The starting design is an antibody Fv set against the strands of NapD, a chaperone from Gammaproteobacteria. Every structure and binding effect described here is a model prediction, not an experimental finding.

NapD sequence: MNICGILVHAKPTSFDAVRERLLSVDGIEIHGMSDEGRVVITLEEDDEDAMSDALHKVQTLEGVISASMIYHHNEDEV

Starting Fv: VH: QVQLQESGPGLVKPSQTLSLTCSFSGFSSSIGIGAAGWIRQPSGKGLEWLAHISKRGNTYYNPSLKSRLTISKDTSKNQVSLKITSVTAADTAVYFCARIDVKTGVFASWGQGTLVTVSS VL: DIQMTQSTSSLSASVGDRVTITCRASQSVNALLNWYQQKPGKAVKLLIYWTFALQSGVPSRFSGSGSGTDYTLTISSLQQEDFATYFCQQSYSSPPTFGQGTKLEIK

Here is the predicted structure of the unmutated complex.
């Protein structure tokens, strides 16, 4: 099980919609949203290919300006 | 909901081995302990990470103390233990255990700490 | 090792005040910065992780901000129970390291 932390930048005026869109991605948990449009999430996937596909999906969601990995580990290493 | 409680000797003589135990409770039996670590605080000083043990049982140690530390986990007793060999007065501190969130790696829940004094 | 510096060791404030506590890292910690509250004889409490994520059960008057090397914890309206020592901690690089703490005292 691979887990990564992702910092998402979104338009603040789109927060409710972005929240719903993020939650539609399997393996996502939202950890916080800031007033200036930052969102921190975790993404869990079985392998690196599934992780890459899911990160790309997050990066292309309507209202998402950018998304970058800030943390990556296998669950068993923590 | 998870509760952690440290247990230790209170007083230890120099050169002896300090043994600490952290007991976990307040979770369903199917979840288990997960990952856990130890942090200490000398009187009036900052916090120092000592060690942690992963969900699978991999061990990680602070390089400054690495040869003196052993962390272990007993999942049947819901316990995590730390041993520190060859203690000196510099090891006098409050010792905390903490649960590590396996998704984020943060020290999510802490015990209230146990004071250990190293004195002849 | 990444050094974490809290330039203010003690800060006096009154109930109702807005309080800001700062933390600087010796190098970028890429938003992997956490805040903890410590009261004597009690378990240390995680408040905020990854700069601004609020831990479950923590009041919304606590918030975090910052990036790179510079981070802040803000209490929007100080309550009696908030008088405590606050530590920042980076989880970007092993070993995890803590600031020396900022003690928040009654004015």
């Amino acid at each position: 099980m691979n887990i990564c932390g992702i910092l998402v930048h979104a338009k603040p005026t789109s927060f409710d919609a972005v929240r719903e869109r993020l939650l539609s991605v399997d393996g996502i948990e939202i950890h916080g949203m800031s007033d200036e449009g930052r969102v921190v999430i975790t993404l869990e996937e079985d392998d690196e290919d599934a992780m890459s596909d899911a990160l790309h999906k997050v990066q292309t969601l309507e209202g998402v300006i950018s998304a970058s990995m800030i943390y990556h580990h296998n669950e068993d290493e923590v | 909901q998870v509760q952690l409680q440290e247990s230790g000797p209170g007083l230890v003589k120099p050169s002896q081995t300090l043994s600490l135990t952290c007991s976990f409770s307040g979770f369903s039996s199917s979840i288990g302990i997960g990952a856990a670590g130890w942090i200490r605080q000398p009187s009036g000083k900052g916090l120092e990470w000592l060690a942690h043990i992963s969900k699978r049982g991999n061990t990680y140690y602070n390089p400054s103390l690495k040869s003196r530390l052993t962390i272990s986990k007993d999942t049947s007793k819901n316990q995590v233990s730390l041993k520190i060999t060859s203690v000196t007065a510099a090891d006098t501190a409050v010792y905390f255990c903490a649960r590590i969130d396996v998704k984020t790696g943060v020290f999510a829940s802490w015990g209230q700490g146990t004071l250990v004094t190293v004195s002849s | 090792d990444i050094q974490m510096t809290q330039s203010t060791s003690s800060l006096s404030a009154s109930v109702g005040d807005r309080v800001t506590i700062t933390c600087r890292a010796s190098q970028s910690v890429n938003a992997l910065l956490n805040w903890y509250q410590q009261k004597p004889g009690k378990a240390v409490k995680l408040l905020i992780y990854w700069t601004f994520a609020l831990q479950s059960g923590v009041p919304s008057r606590f918030s975090g901000s910052g990036s790179g090397t510079d981070y802040t914890l803000t209490i929007s309206s100080l309550q009696q129970e908030d008088f405590a020592t606050y530590f920042c901690q980076q989880s970007y690089s092993s070993p995890p390291t803590f600031g020396q703490g900022t003690k928040l005292e009654i004015k």

Residues are numbered sequentially along each chain, not by an antibody scheme. VL lays three aromatic side chains, Tyr49, Trp50 and Phe52, across NapD's strands. VH Lys103, in CDR-H3, forms salt bridges with NapD Glu29 and Glu44, while CDR-H2 meets the target's C-terminal tail, from Asp76 to Val78. This design is the first incumbent, the running best on which each variant is built and against which it is judged.

## Variant 1: VH Val102Glu

VH Val102, in CDR-H3, makes a backbone hydrogen bond to NapD His73. Replacing it with glutamate is predicted to be neutral, so the incumbent stays. The bond persists, as one might expect of a contact made through the backbone.

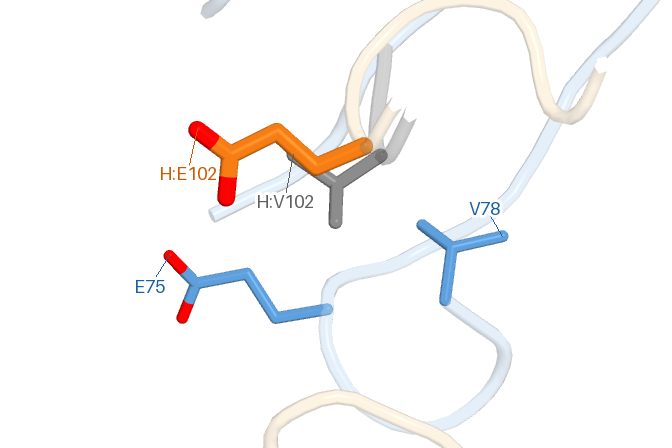
VH Val102Glu near NapD Glu75 and Val78, with the old side chain gray, the new one orange and target residues blue. These views use one predicted model apiece and draw its polar contacts as dashes; the text counts only contacts that most of the models share.

## Variant 2: VH Thr104Ile

VH Thr104, also in CDR-H3, grazes NapD His31, Thr42 and Tyr71. With isoleucine here, the modelled interaction gets stronger, and the variant becomes the incumbent.

Ile104 makes the same light contacts, but the interface shifts around it. VH Val102 gains a backbone hydrogen bond to NapD Tyr71 and packs against His73. At the target's tail, VH Ser54 loses its hydrogen bond to Asp76 and its packing with Val78, and VH Arg56 loses its salt bridge to Asp76. A more hydrophobic residue with threonine's branching may seat CDR-H3 better on the strands.

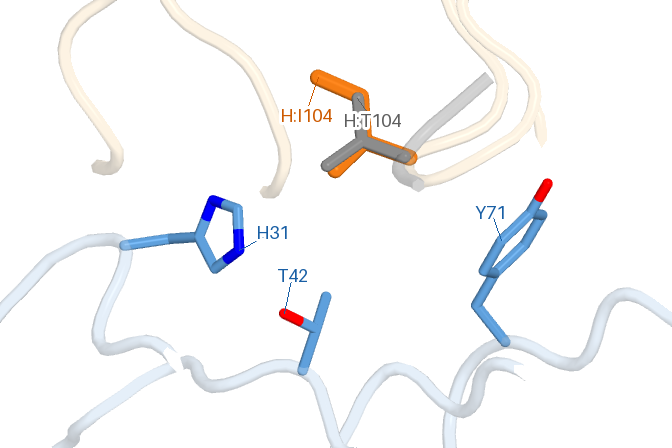
VH Thr104Ile with NapD His31, Thr42 and Tyr71.

## Variant 3: VH Lys55Arg

In the incumbent, VH Lys55 of CDR-H2 rests against NapD Val78. Arginine leaves predicted affinity about the same and is not kept. It hydrogen-bonds to the Val78 backbone, perhaps trading one modest contact for another.

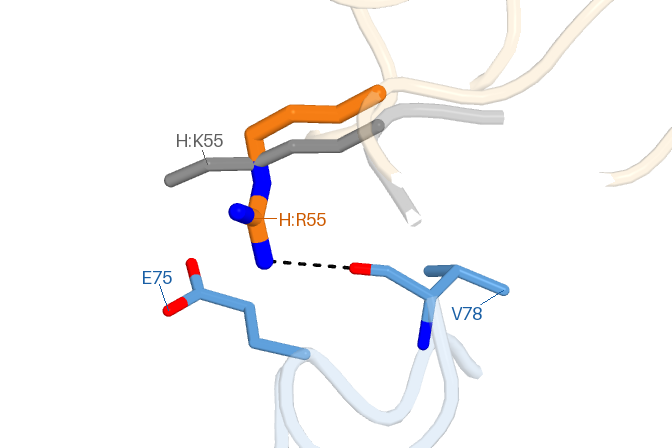
VH Lys55Arg with NapD Glu75 and Val78.

## Variant 4: VL Phe52Leu

VL Phe52, in CDR-L2, covers a broad patch of NapD: Leu7, Gly32, Met33, Ser34, Arg38, Val39 and Val40. The leucine variant comes out level in the prediction, and phenylalanine stays. Leucine still reaches Gly32, Met33, Arg38 and Val40, which suggests that a smaller hydrophobic group covers enough of the patch.

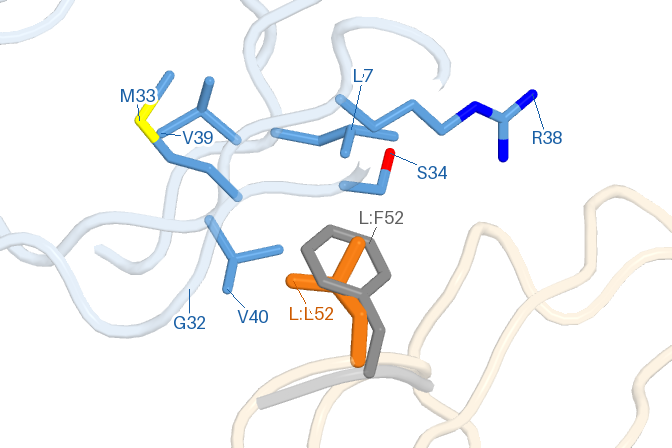
VL Phe52Leu with NapD Leu7, Gly32 to Ser34 and Arg38 to Val40.

## Variant 5: VH Tyr60Phe

VH Tyr60, in CDR-H2, has no consistent contact with NapD. Removing its hydroxyl makes no clear difference to the modelled interaction, so the incumbent stands. Phenylalanine does not engage the target either.

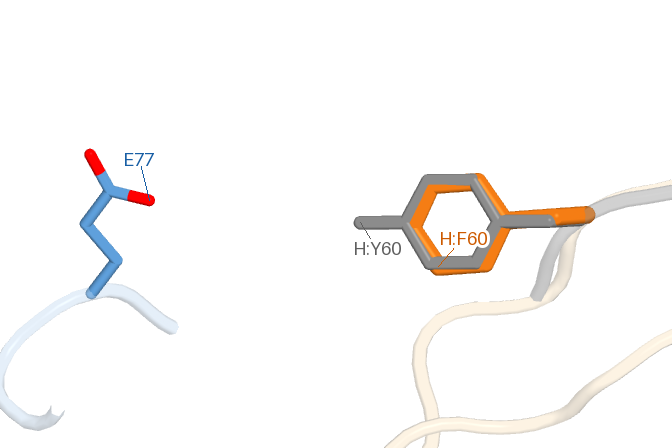
VH Tyr60Phe with NapD Glu77.

## Variant 6: VH Val102Glu

This mutation returns, now alongside VH Ile104. Here VH Val102 makes a backbone hydrogen bond to NapD Tyr71 and lies against His73. Predicted affinity is higher with glutamate, and Glu102 joins the incumbent.

Both contacts remain, and VH Arg56 regains its salt bridge with NapD Asp76. Since the same mutation was neutral earlier, its predicted benefit seems to depend on how the loop sits with Ile104. A mutation can be worth retesting once its neighbours change.

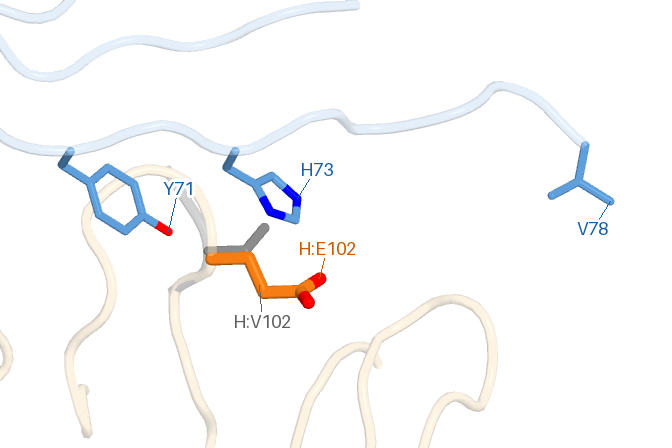
VH Val102Glu with NapD Tyr71, His73 and Val78.

## Variant 7: VL Ala53Gln

VL Ala53, in CDR-L2, sits against NapD His31. The glutamine variant comes out far behind in the prediction and is dropped. No reliable binding arrangement emerges, so there are no new contacts to read. A space that suits a methyl group may simply be too tight for a long polar side chain.

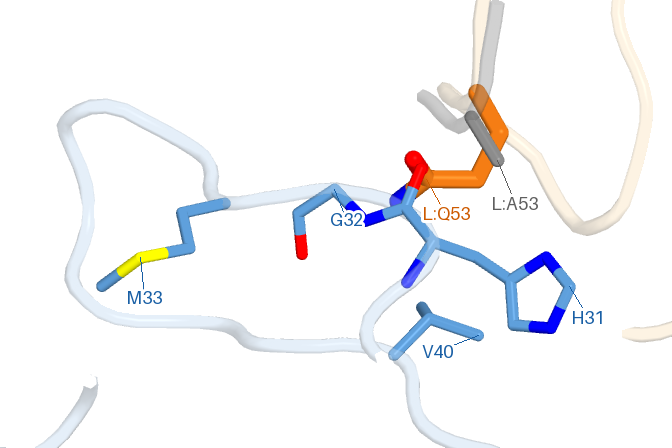
VL Ala53Gln with NapD His31, Gly32, Met33 and Val40.

## Variant 8: VH Gly57Ile

VH Gly57, in CDR-H2, makes no lasting contact with the target. Isoleucine is predicted to be neutral and is not carried forward. It finds no partner on NapD, so the added bulk probably falls outside the interface.

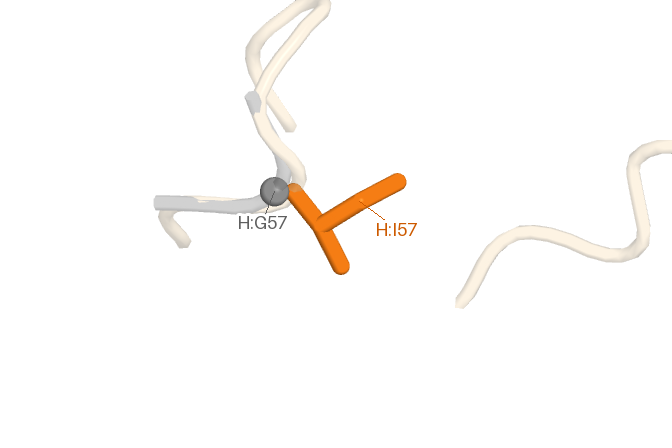
VH Gly57Ile, with no NapD residue close enough to draw.

## Variant 9: VL Ala31Phe

VL Ala31, in CDR-L1, just brushes NapD Leu7. With phenylalanine, predicted affinity is essentially unchanged, and alanine stays. The ring packs against NapD Leu7 and Arg38, but VL Gly66 loses its backbone hydrogen bond to that arginine. The gain and loss may cancel.

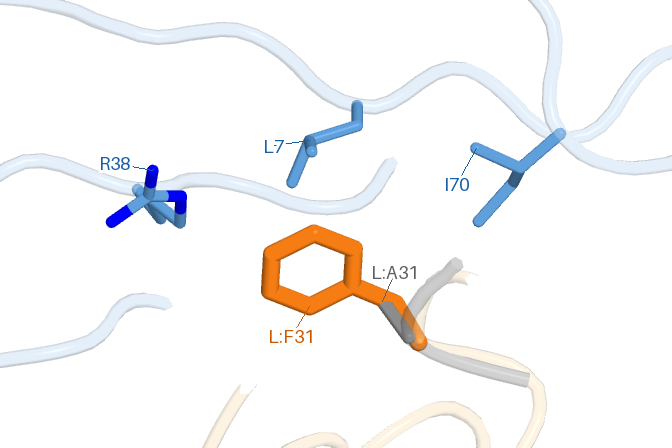
VL Ala31Phe with NapD Leu7, Arg38 and Ile70.

## Variant 10: VH Ala35Ser and Lys55Arg, VL Leu32Thr and Ser94Asp

VL Leu32, in CDR-L1, leans on NapD Ile70. VH Ala35 (CDR-H1), VH Lys55 (CDR-H2) and VL Ser94 (CDR-L3) have no stable target contact in the incumbent. Together, the four mutations come out ahead in the prediction, and all are kept.

VL Thr32 still meets Ile70, VH Arg55 lightly touches NapD Glu75, and the other two remain without steady partners. These contacts do not explain the gain, and no single mutation can be credited.

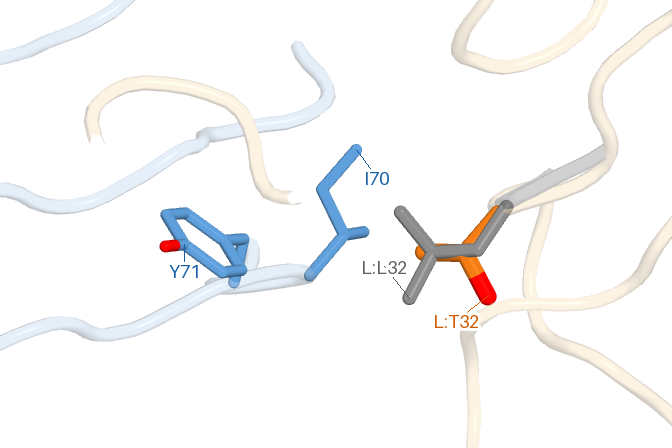
VL Leu32Thr with NapD Ile70 and Tyr71.

## Variant 11: VH Arg55Ile and Ile104Asp, VL Tyr49His and Ala53Val

VL Ala53 and the framework residue VL Tyr49 both press against NapD His31, the tyrosine adding a hydrogen bond. VH Ile104 skims the target's His31, Thr42 and Tyr71, and VH Arg55 its Glu75. The modelled interaction gets much weaker with this set, and the incumbent is unchanged.

The variant cannot be placed confidently on NapD. Three of the mutations surround His31, making disruption there plausible, but their effects cannot be separated.

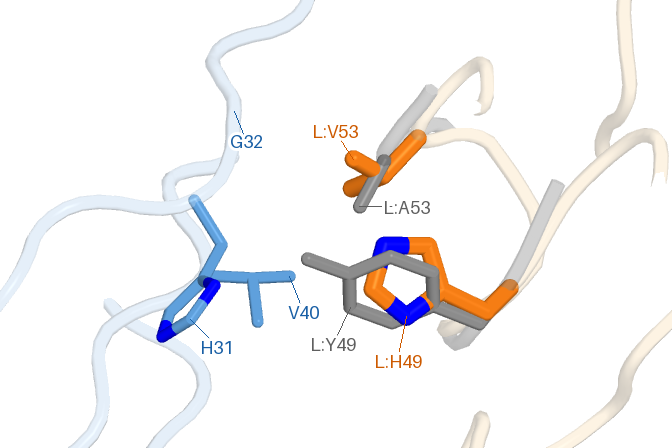
VL Ala53Val and Tyr49His with NapD His31, Gly32 and Val40.

## Variant 12: VL Asn30Asp, Tyr49Val, Phe52Trp and Leu54Asn

VL Tyr49 holds NapD His31, and VL Phe52 covers the patch around the target's Val40. VL Asn30 (CDR-L1) only grazes NapD Met69 and Ile70, as VL Leu54 (CDR-L2) does His31. Predicted affinity is far lower with these mutations, and none is kept.

Again the binding arrangement is uncertain. Valine lacks tyrosine's ring and hydroxyl, and tryptophan might crowd the patch, but any of the four could contribute.

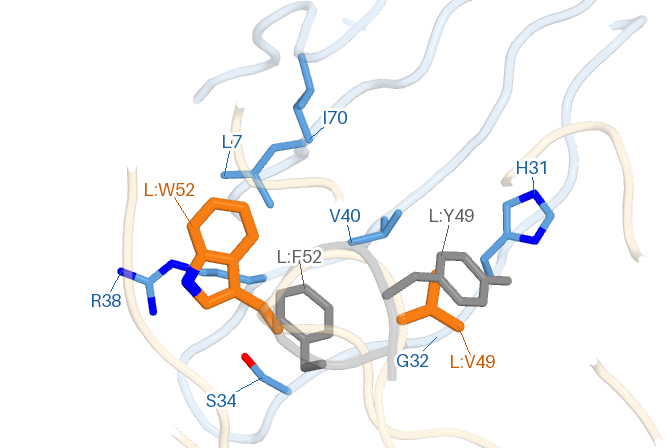
VL Phe52Trp and Tyr49Val with NapD residues including Leu7, His31, Arg38 and Val40.

## Variant 13: VH Ile31Ser

VH Ile31, in CDR-H1, has no regular partner on NapD. The serine variant roughly ties in the prediction, so isoleucine remains. Serine makes no steady contact either, which probably explains the indifference.

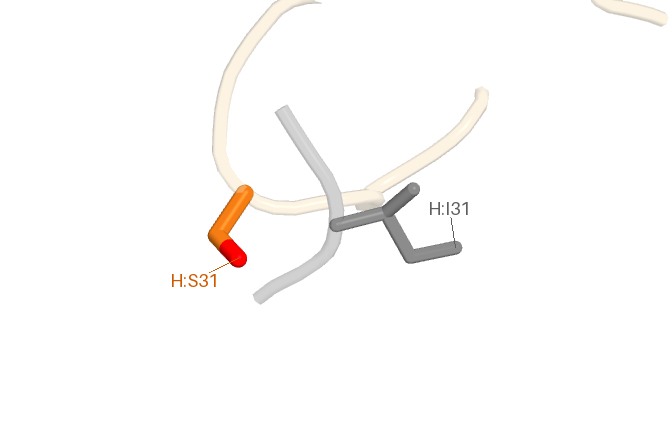
VH Ile31Ser, with no NapD residue near enough to show.

## Variant 14: VH Ile104Glu

VH Ile104 lies in light contact with NapD His31, Thr42 and Tyr71. Glutamate is predicted to be strongly deleterious and is rejected. It packs against His31 but no longer touches the other two. A negative charge may be unwelcome near the target's Glu29 and Glu44, and glutamate also lacks the branched beta carbon of isoleucine and threonine.

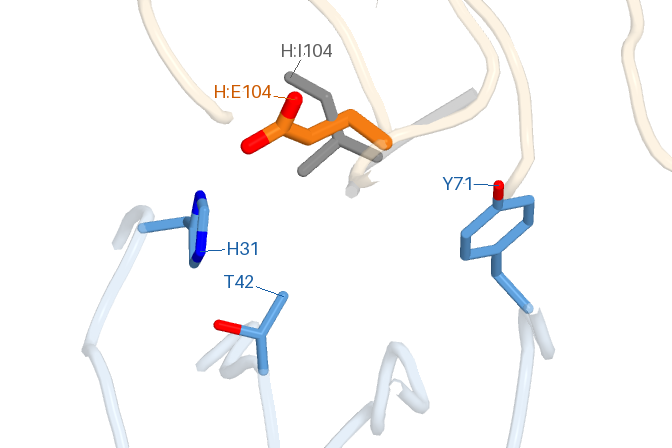
VH Ile104Glu with NapD His31, Thr42 and Tyr71.

## Variant 15: VH Ile104Leu

The same isoleucine, beside NapD His31, Thr42 and Tyr71, is exchanged for its isomer. Leucine comes out far behind in the prediction, and the incumbent holds.

It grazes the same residues, so neither contacts nor hydrophobicity explain the drop. Shape is the likelier reason: isoleucine and threonine both branch next to the backbone, which may hold CDR-H3 in a conformation that leucine and glutamate do not support.

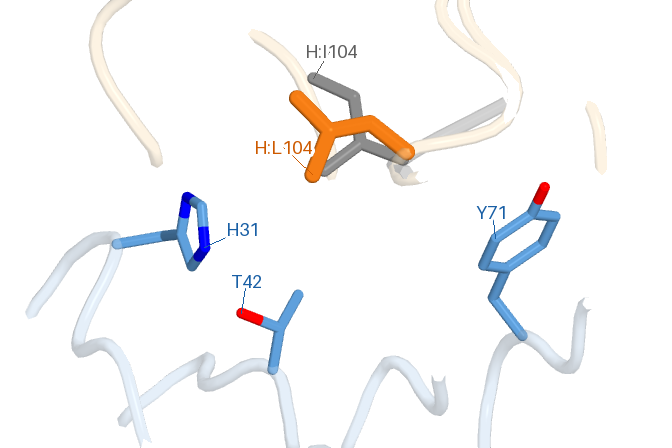
VH Ile104Leu with NapD His31, Thr42 and Tyr71.

## The resulting design

The best design overall is variant 10, which carries VH Ala35Ser, Lys55Arg, Val102Glu and Thr104Ile, with VL Leu32Thr and Ser94Asp. It comes out far ahead of the start in the prediction, with a confidently modelled interface.

Final Fv: VH: QVQLQESGPGLVKPSQTLSLTCSFSGFSSSIGIGSAGWIRQPSGKGLEWLAHISRRGNTYYNPSLKSRLTISKDTSKNQVSLKITSVTAADTAVYFCARIDEKIGVFASWGQGTLVTVSS VL: DIQMTQSTSSLSASVGDRVTITCRASQSVNATLNWYQQKPGKAVKLLIYWTFALQSGVPSRFSGSGSGTDYTLTISSLQQEDFATYFCQQSYSDPPTFGQGTKLEIK

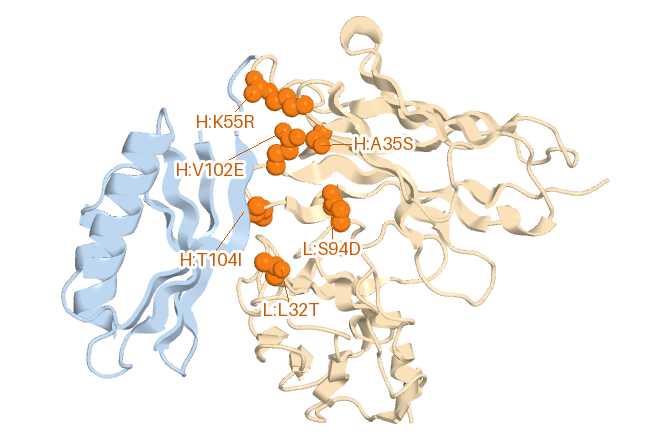
The final complex, with NapD pale blue, the Fv pale orange and side chains that differ from the start as orange spheres.

## What NapD wants from a binder

The predictions favor hydrophobic cover across NapD's strands. VL Trp50 lies over the target's Gly5, Val40, Thr42, Ile70 and Tyr71, and VL Phe52 covers the adjoining patch, where leucine does about as well. NapD His31 is met by the ring and hydrogen bond of VL Tyr49 and by the small VL Ala53. Every variant altering either has much lower predicted affinity, although only Ala53Gln is tested alone.

In CDR-H3, the favored arrangement keeps the positive VH Lys103, never varied here, between NapD Glu29 and Glu44. VH position 104 appears to need a beta-branched side chain, with isoleucine the best tried. Given Ile104, glutamate is favored at VH 102, where it hydrogen-bonds to NapD Tyr71 through the backbone and also to His73, despite the like charge of nearby Glu75. VH Arg56 holds the target's tail at Asp76.

The predictions argue against glutamine, and perhaps bulk generally, at VL 53, and against leucine or glutamate at VH 104. They show little to gain from single mutations away from the interface, or from extra packing that costs an existing hydrogen bond.